Client: The target is the divalent-cation tolerance protein CutA from Campylobacterales.

Target sequence: MNYCIIQTTYDKKKIASKVATMLLAKKLAACIQLNKIKSFYTYENKLHKDSEYILSIKTKKSKYDEIQSFIKATHPYNLPEIICIDITNASEEYLQWIEENVE

Starting nanobody, numbered sequentially along the chain: DVQLVESGGGLVQAGGSLGLSCAASGTIIGRDTVGWYRQAPGKQREMVATSIGALITDYADSAKGRFTISRDNAKNTVYLQMNSLKPEDTAVYYCNYERRILASVSTDYWGQGTQVTVSS

Structure prediction before any mutation:
Amino acid sequence: MNYCIIQTTYDKKKIASKVATMLLAKKLAACIQLNKIKSFYTYENKLHKDSEYILSIKTKKSKYDEIQSFIKATHPYNLPEIICIDITNASEEYLQWIEENVE
Amino acid sequence: DVQLVESGGGLVQAGGSLGLSCAASGTIIGRDTVGWYRQAPGKQREMVATSIGALITDYADSAKGRFTISRDNAKNTVYLQMNSLKPEDTAVYYCNYERRILASVSTDYWGQGTQVTVSS
């Protein structure tokens, strides 16, 4: 399937919201969901428990490289999460909507 | 060692323009967050402008439309162009560099400041 969800995370909601708005204005995504999350990870042998904001970016797989470059250019982290999750199944009407809103 | 050196401050008449520079050494700014802050006598330090990577900027309401933050990565330098200056802009201006690896893994560096005085 030619559609995916791209995820990235931010420490501040304001920045996550700005990135989401910019991606939509560029027509690189059809829909972006923003959620508050807790992140648990180890870095330099220390446990971190952070409040973050995750963006779930609904788009075409063909846009991954452009979105990744944009997110890297605008991301406050040196080690940002940027992952692509394939949409293996979805309603035909929703997929058509994605197609119409991503250029 | 990371060092930030501000320059370009001085005395300017109201309505005038002034450009500030902040040269970084001991690190490469890259896409890290940089910003300009100011502190007027008897007031707390406040954000003036920040830049996150090449494309995201944020400005204090008092600076919008008059000030522009920019960076030149080849020179490892951050700029603040200040136009239409007002006496209320009189302050010490500080450069900030934030290297953030992950959400709670970060280090902040500050310059020594440069004085801007706007006469009426």

Consultant: All the structures and binding outcomes here are computed predictions, and none has been measured.

Client: The first step changes the binder's isoleucine 52 to phenylalanine and alanine 103 to proline. What happens?

Consultant: Ile52, in CDR2, rests against the target's Ile15 and Pro76, and Ala103, in CDR3, against its Asp50 and Glu52. The pair is predicted to bind worse, so the start remains the baseline. Phe52 trades Pro76 for Lys12, while Pro103 adds the target's Tyr41 and Tyr77. Proline may constrain the loop awkwardly, but either substitution could be responsible.

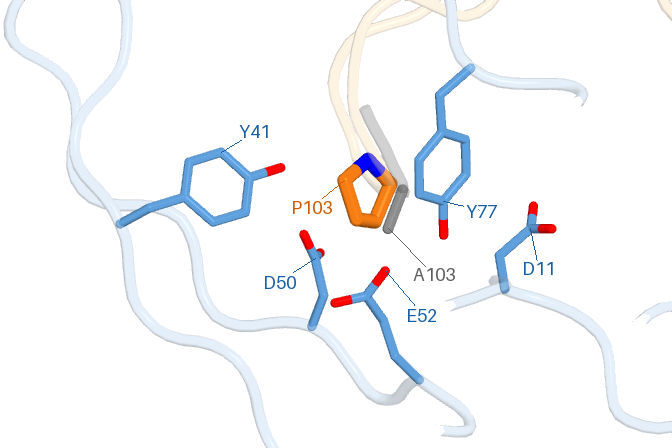
Alanine 103 to proline near the target's Tyr41, Asp50, Glu52 and Tyr77, with the old side chain gray, the new one orange and target residues blue. In every panel, a dashed line is a polar contact in that particular model; the text counts only contacts that most of the models share.

Client: What about arginine 31 to tyrosine with arginine 100 to phenylalanine?

Consultant: Arg31, in CDR1, only grazes the target's Lys72, Ala73 and His75. Arg100, in CDR3, forms a salt bridge with its Asp11, lies against Tyr77 and pairs backbones with Asn78. Predicted binding is far weaker, and no reliable complex emerges. Phenylalanine offers Asp11 no polar partner, which may contribute.

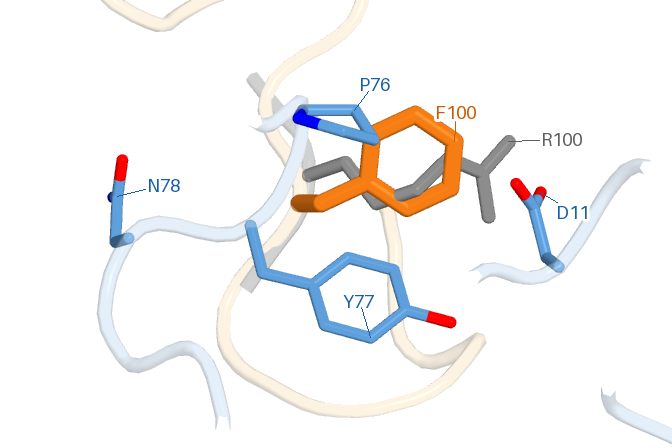
Arginine 100 to phenylalanine, with the target's Asp11, Tyr77 and Asn78.

Client: And arginine 31 to leucine with serine 104 to lysine?

Consultant: Arg31 makes those same light contacts, and Ser104, in CDR3, hydrogen-bonds to the target's His48 and Asp50. This is expected to hurt greatly, leaving the binder's placement uncertain. Lysine might seem to suit Asp50, but it may be too long for the serine's site.

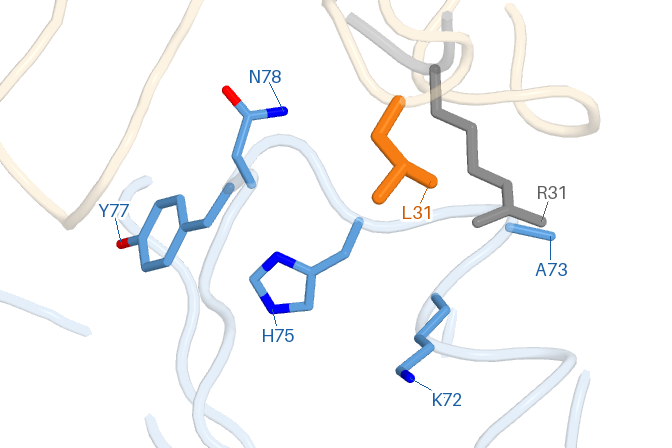
Arginine 31 to leucine, with the target's Lys72, Ala73 and His75.

Client: Next, threonine 57 to tyrosine and alanine 103 to tyrosine?

Consultant: Thr57, in CDR2, hydrogen-bonds through its backbone to the target's Lys18, and Ala103 sits against Asp50 and Glu52. Predicted affinity decreases. Tyr57 holds no lasting contact. Tyr103 reaches the target's Tyr41 and Tyr77, but the binder's Leu102 loses Leu79 and Ser104 loses His48, suggesting that the ring displaces its neighbors.

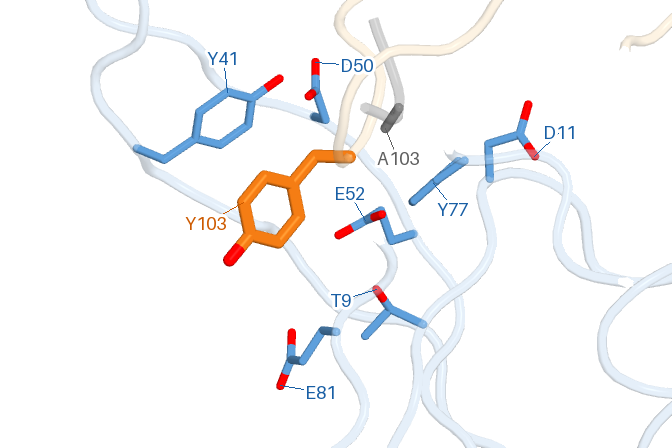
Alanine 103 to tyrosine, with the target's Tyr41, Asp50, Glu52 and Tyr77.

Client: How do arginine 31 to lysine and isoleucine 56 to valine fare?

Consultant: Arg31 brushes the end of a target helix, and Ile56, in CDR2, contacts the target's Met22 and Thr74. The design is predicted to bind better and becomes the baseline. Lys31 settles against Ala73 and His75 and hydrogen-bonds to the backbone of His75 and Tyr77, where carbonyl oxygens would suit its amino group. Val56 shifts to the target's Lys14, Ile15 and Lys18, while the binder's Leu55 picks up Met22. Either change could supply the gain.

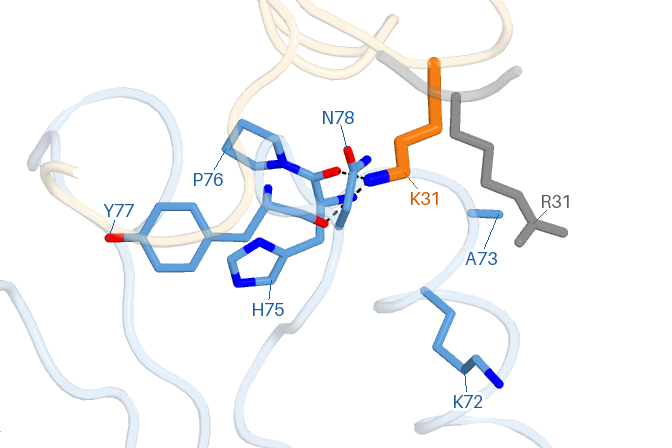
Arginine 31 to lysine, with the target's Ala73, His75 and Tyr77.

Client: What of isoleucine 52 to glycine with leucine 102 to aspartate?

Consultant: Ile52 leans on the target's Pro76, and Leu102, in CDR3, nestles among its Tyr41, Tyr43 and Leu79. Predicted affinity falls sharply, with no dependable binding arrangement. Glycine removes a nonpolar side chain and aspartate puts charge into a hydrophobic patch, both plausible costs.

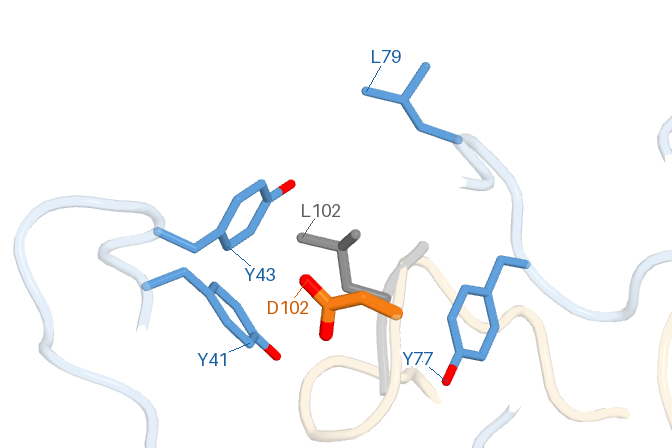
Leucine 102 to aspartate, with the target's Tyr41, Tyr43 and Leu79.

Client: Then glycine 53 to alanine and leucine 55 to asparagine?

Consultant: In CDR2, Gly53 skims the target's Thr74 and Pro76, while Leu55 covers its Ile15, Lys18, Met22 and Thr74. The combination is expected to hurt. Ala53 presses against Thr74, His75 and Pro76, and Lys31 loses Ala73. Asn55 keeps only a faint contact with Lys18, probably because an amide suits this largely nonpolar surface poorly.

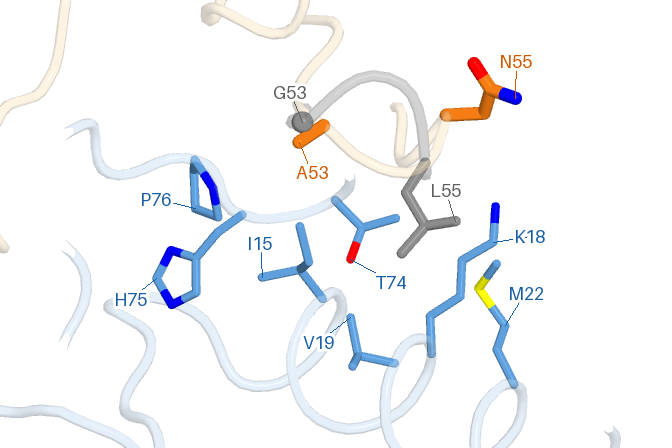
Leucine 55 to asparagine and glycine 53 to alanine, with the target's Ile15, Lys18, Met22, Thr74 and Pro76.

Client: Suppose glycine 53 to alanine comes with aspartate 32 to tryptophan?

Consultant: Gly53 lies lightly by Thr74 and Pro76, and Asp32, in CDR1, hydrogen-bonds to the target's Asn78. Predicted binding is weaker. Trp32 spreads over the target's Pro76, Tyr77 and Asn78 without that bond, and Ala53 makes only glancing contact. The extra surface may not repay the lost bond, though alanine could also be the problem.

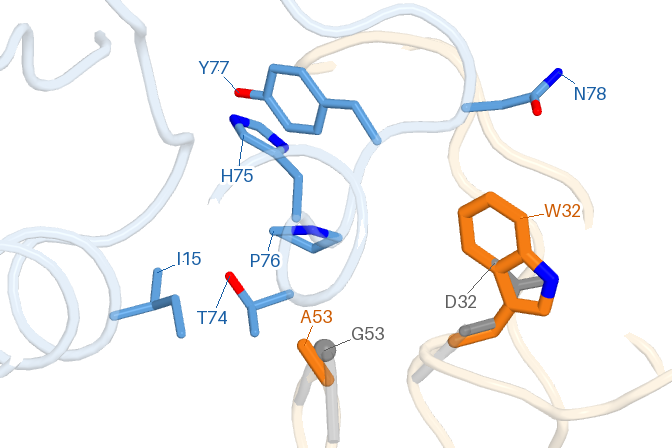
Aspartate 32 to tryptophan and glycine 53 to alanine, with the target's Thr74, Pro76, Tyr77 and Asn78.

Client: What follows from lysine 31 to serine and serine 104 to tryptophan?

Consultant: Lys31 bonds to the target's backbone at His75 and Tyr77, and Ser104 to its Tyr41, His48 and Asp50. This design is predicted to bind much worse and cannot be placed with confidence. Serine is probably too short to replace lysine, and tryptophan too bulky to replace serine.

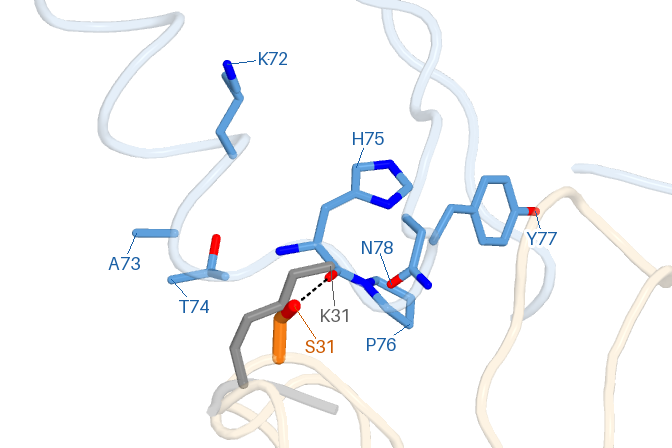
Lysine 31 to serine, with the target's Ala73, His75 and Tyr77.

Client: And glycine 53 to leucine with alanine 103 to valine?

Consultant: Gly53 just meets the target's Thr74 and Pro76, and Ala103 lies on its Asp50 and Glu52. Predicted affinity decreases greatly. Leu53 pushes against Thr74, His75 and Pro76, Val103 adds Tyr77, and Lys31 again loses Ala73. Crowding at either small residue's site is a likely explanation.

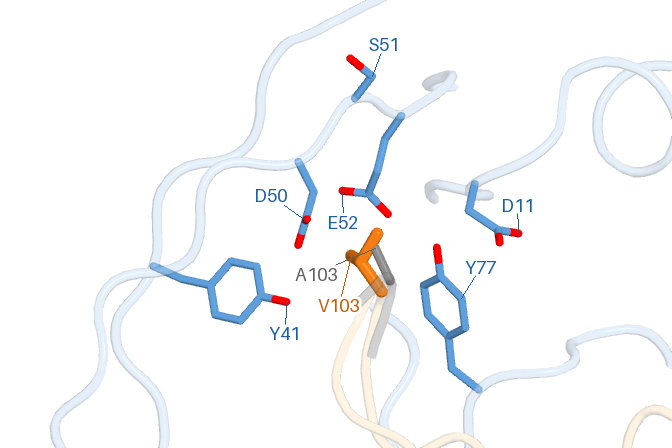
Alanine 103 to valine, with the target's Asp50, Glu52 and Tyr77.

Client: How about arginine 100 to glutamine and isoleucine 101 to leucine?

Consultant: Arg100 holds the salt bridge to Asp11. Ile101, beside it in CDR3, touches the target's Tyr43 and pairs backbones with Leu79. Predicted binding is stronger, and both substitutions enter the baseline. Gln100 hydrogen-bonds to Asp11 and keeps Tyr77 and Asn78, so the salt bridge appears dispensable. Leu101 fits against Tyr43, Asn78 and Leu79, pairing backbones with the latter two. A closer fit along this target loop may outweigh Leu102 losing Tyr43.

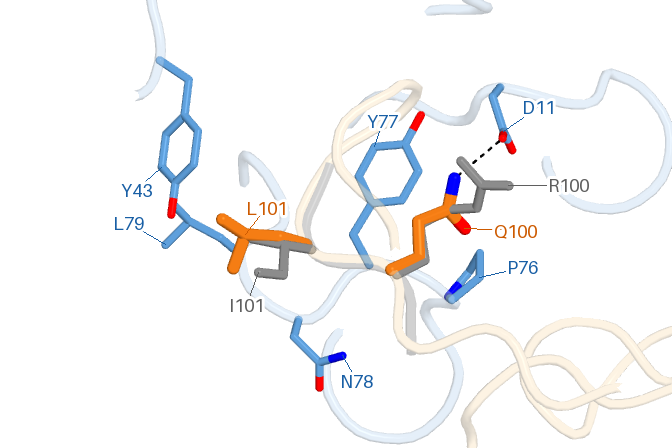
Isoleucine 101 to leucine and arginine 100 to glutamine, with the target's Asp11, Tyr43, Asn78 and Leu79.

Client: What about lysine 31 to arginine and glutamine 100 to arginine?

Consultant: Lys31 contacts the target's Ala73, Thr74 and His75 and bonds to its backbone, while Gln100 bonds to Asp11 and Asn78. Restoring both arginines is expected to hurt. Arg31 adds hydrogen bonds to the target's Lys72 and Asn78, and Arg100 regains the salt bridge. However, Leu101 loses its backbone bond to Asn78 and Ile52 loses the target's Lys12, so the larger groups may disturb the fit.

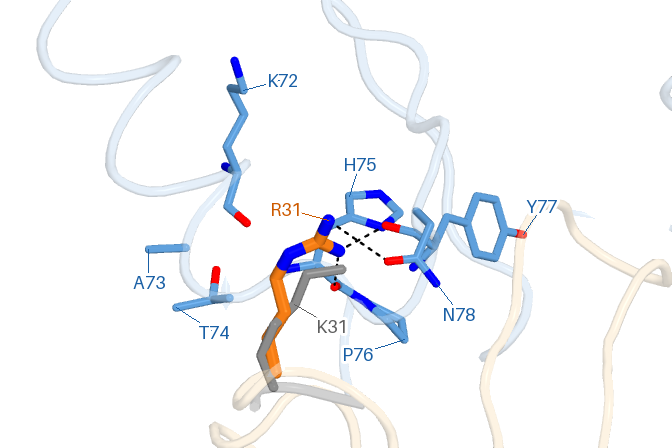
Lysine 31 to arginine, with the target's Lys72, His75, Tyr77 and Asn78.

Client: Next, isoleucine 29 to phenylalanine and alanine 54 to isoleucine?

Consultant: Neither Ile29, in CDR1, nor Ala54, in CDR2, stays in contact with the target in the baseline. Predicted affinity increases, and both substitutions are carried forward. Ile54 now reaches the target's Thr74, plausibly extending the nonpolar contact. Phe29 still has no steady partner, although an indirect effect remains possible.

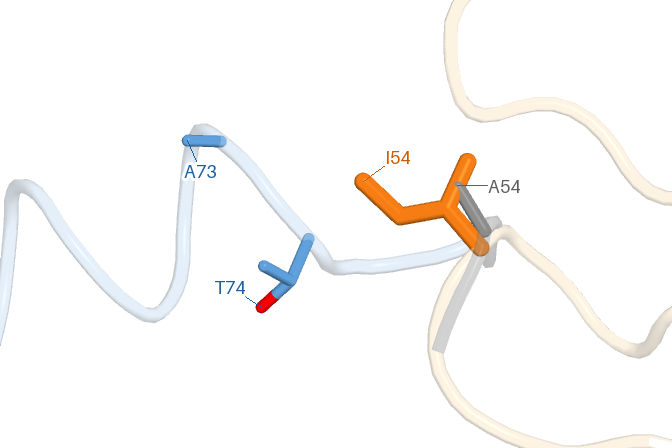
Alanine 54 to isoleucine, with the target's Ala73 and Thr74.

Client: And glycine 53 to isoleucine with aspartate 58 to glutamate?

Consultant: Gly53 grazes the target's Pro76, and Asp58, in CDR2, forms a salt bridge with its Lys14. The pair is predicted to bind far worse. Ile53 meets Thr74 and His75, while Ile54 loses Thr74 and Lys31 loses Lys72 and Ala73, as if wedged away. Glu58 keeps the charge but scarcely contacts Lys14.

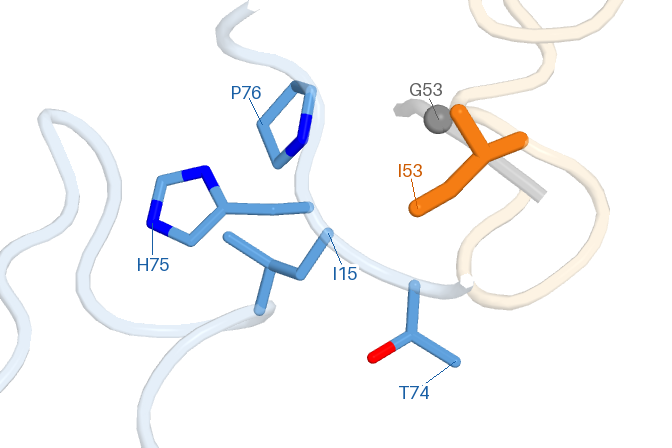
Glycine 53 to isoleucine, with the target's Thr74, His75 and Pro76.

Client: What do isoleucine 52 to proline and serine 104 to valine do?

Consultant: Ile52 lies against the target's Lys12 and Ile15, and Ser104 hydrogen-bonds to its His48 and Asp50. Predicted binding weakens. Pro52 loses Ile15, and Asp58 loses its salt bridge. Val104 contacts Tyr41, Tyr43 and His48 and bonds to Tyr41 through its backbone, but that probably cannot replace the hydroxyl's bonds.

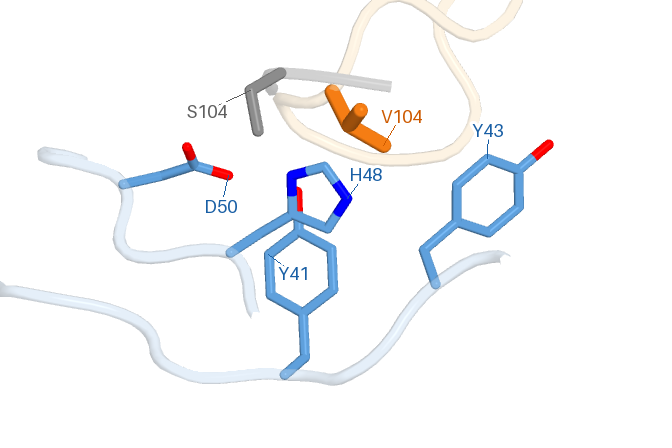
Serine 104 to valine, with the target's Tyr41, Tyr43, His48 and Asp50.

Client: And leucine 55 to tyrosine with valine 105 to asparagine?

Consultant: Leu55 rests on the target's Met22 and Thr74, and Val105, in CDR3, on its Tyr41, Tyr43 and His48. This is expected to hurt badly. Tyr55 adds Lys18, but Ile54 loses Thr74, perhaps through crowding. Asn105 hydrogen-bonds to Tyr41 and keeps Tyr43 but loses His48, likely covering these rings less well than valine.

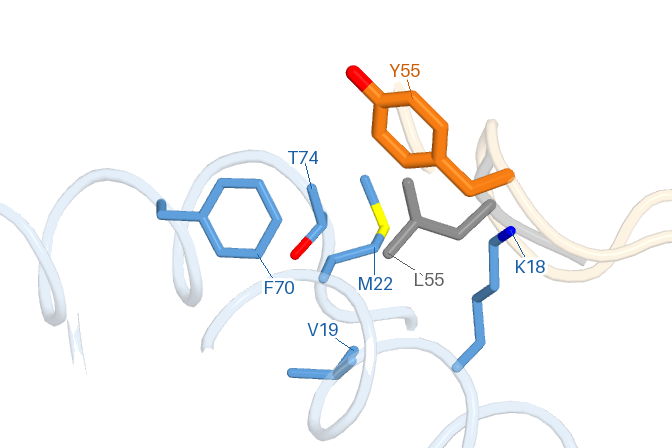
Leucine 55 to tyrosine, with the target's Lys18, Met22 and Thr74.

Client: Which design comes out best overall?

Consultant: The baseline carrying Phe29, Lys31, Ile54, Val56, Gln100 and Leu101. It is predicted to bind far better than the start, and its interface is modelled with confidence.

Final sequence: DVQLVESGGGLVQAGGSLGLSCAASGTIFGKDTVGWYRQAPGKQREMVATSIGILVTDYADSAKGRFTISRDNAKNTVYLQMNSLKPEDTAVYYCNYERQLLASVSTDYWGQGTQVTVSS

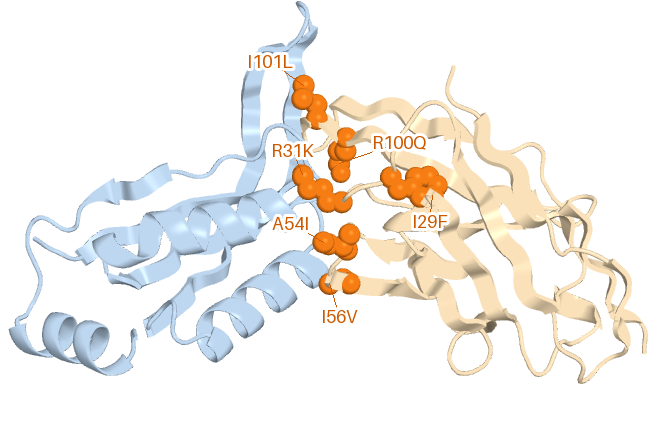
The final complex, with the target pale blue, the binder pale orange and side chains that differ from the start as orange spheres.

Client: What does this target want from a binder?

Consultant: Substitutions came in pairs, so each position's preference is an inference. In CDR1, the predictions favor lysine at 31, reaching the target's backbone at His75 and Tyr77. In CDR2, they favor aliphatic side chains at 52, 54, 55 and 56 against the helical surface around the target's Ile15, Met22 and Thr74, with glycine at 53 and aspartate at 58 facing Lys14.

In CDR3, they favor glutamine at 100 toward the target's Asp11, and backbone pairing from 100 and 101 to its Asn78 and Leu79. Leucines at 101 and 102 and valine at 105 cover the patch formed by Tyr41, Tyr43 and Leu79. Alanine at 103 stays small, and serine at 104 bonds to His48 and Asp50.

The predictions argue against enlarging 53 or 103, replacing Ile52 or Ser104, putting polar groups at 55, 102 or 105, and adding aromatic bulk within the interface. Extra contacts often accompany weaker predicted binding, especially when neighboring residues lose theirs.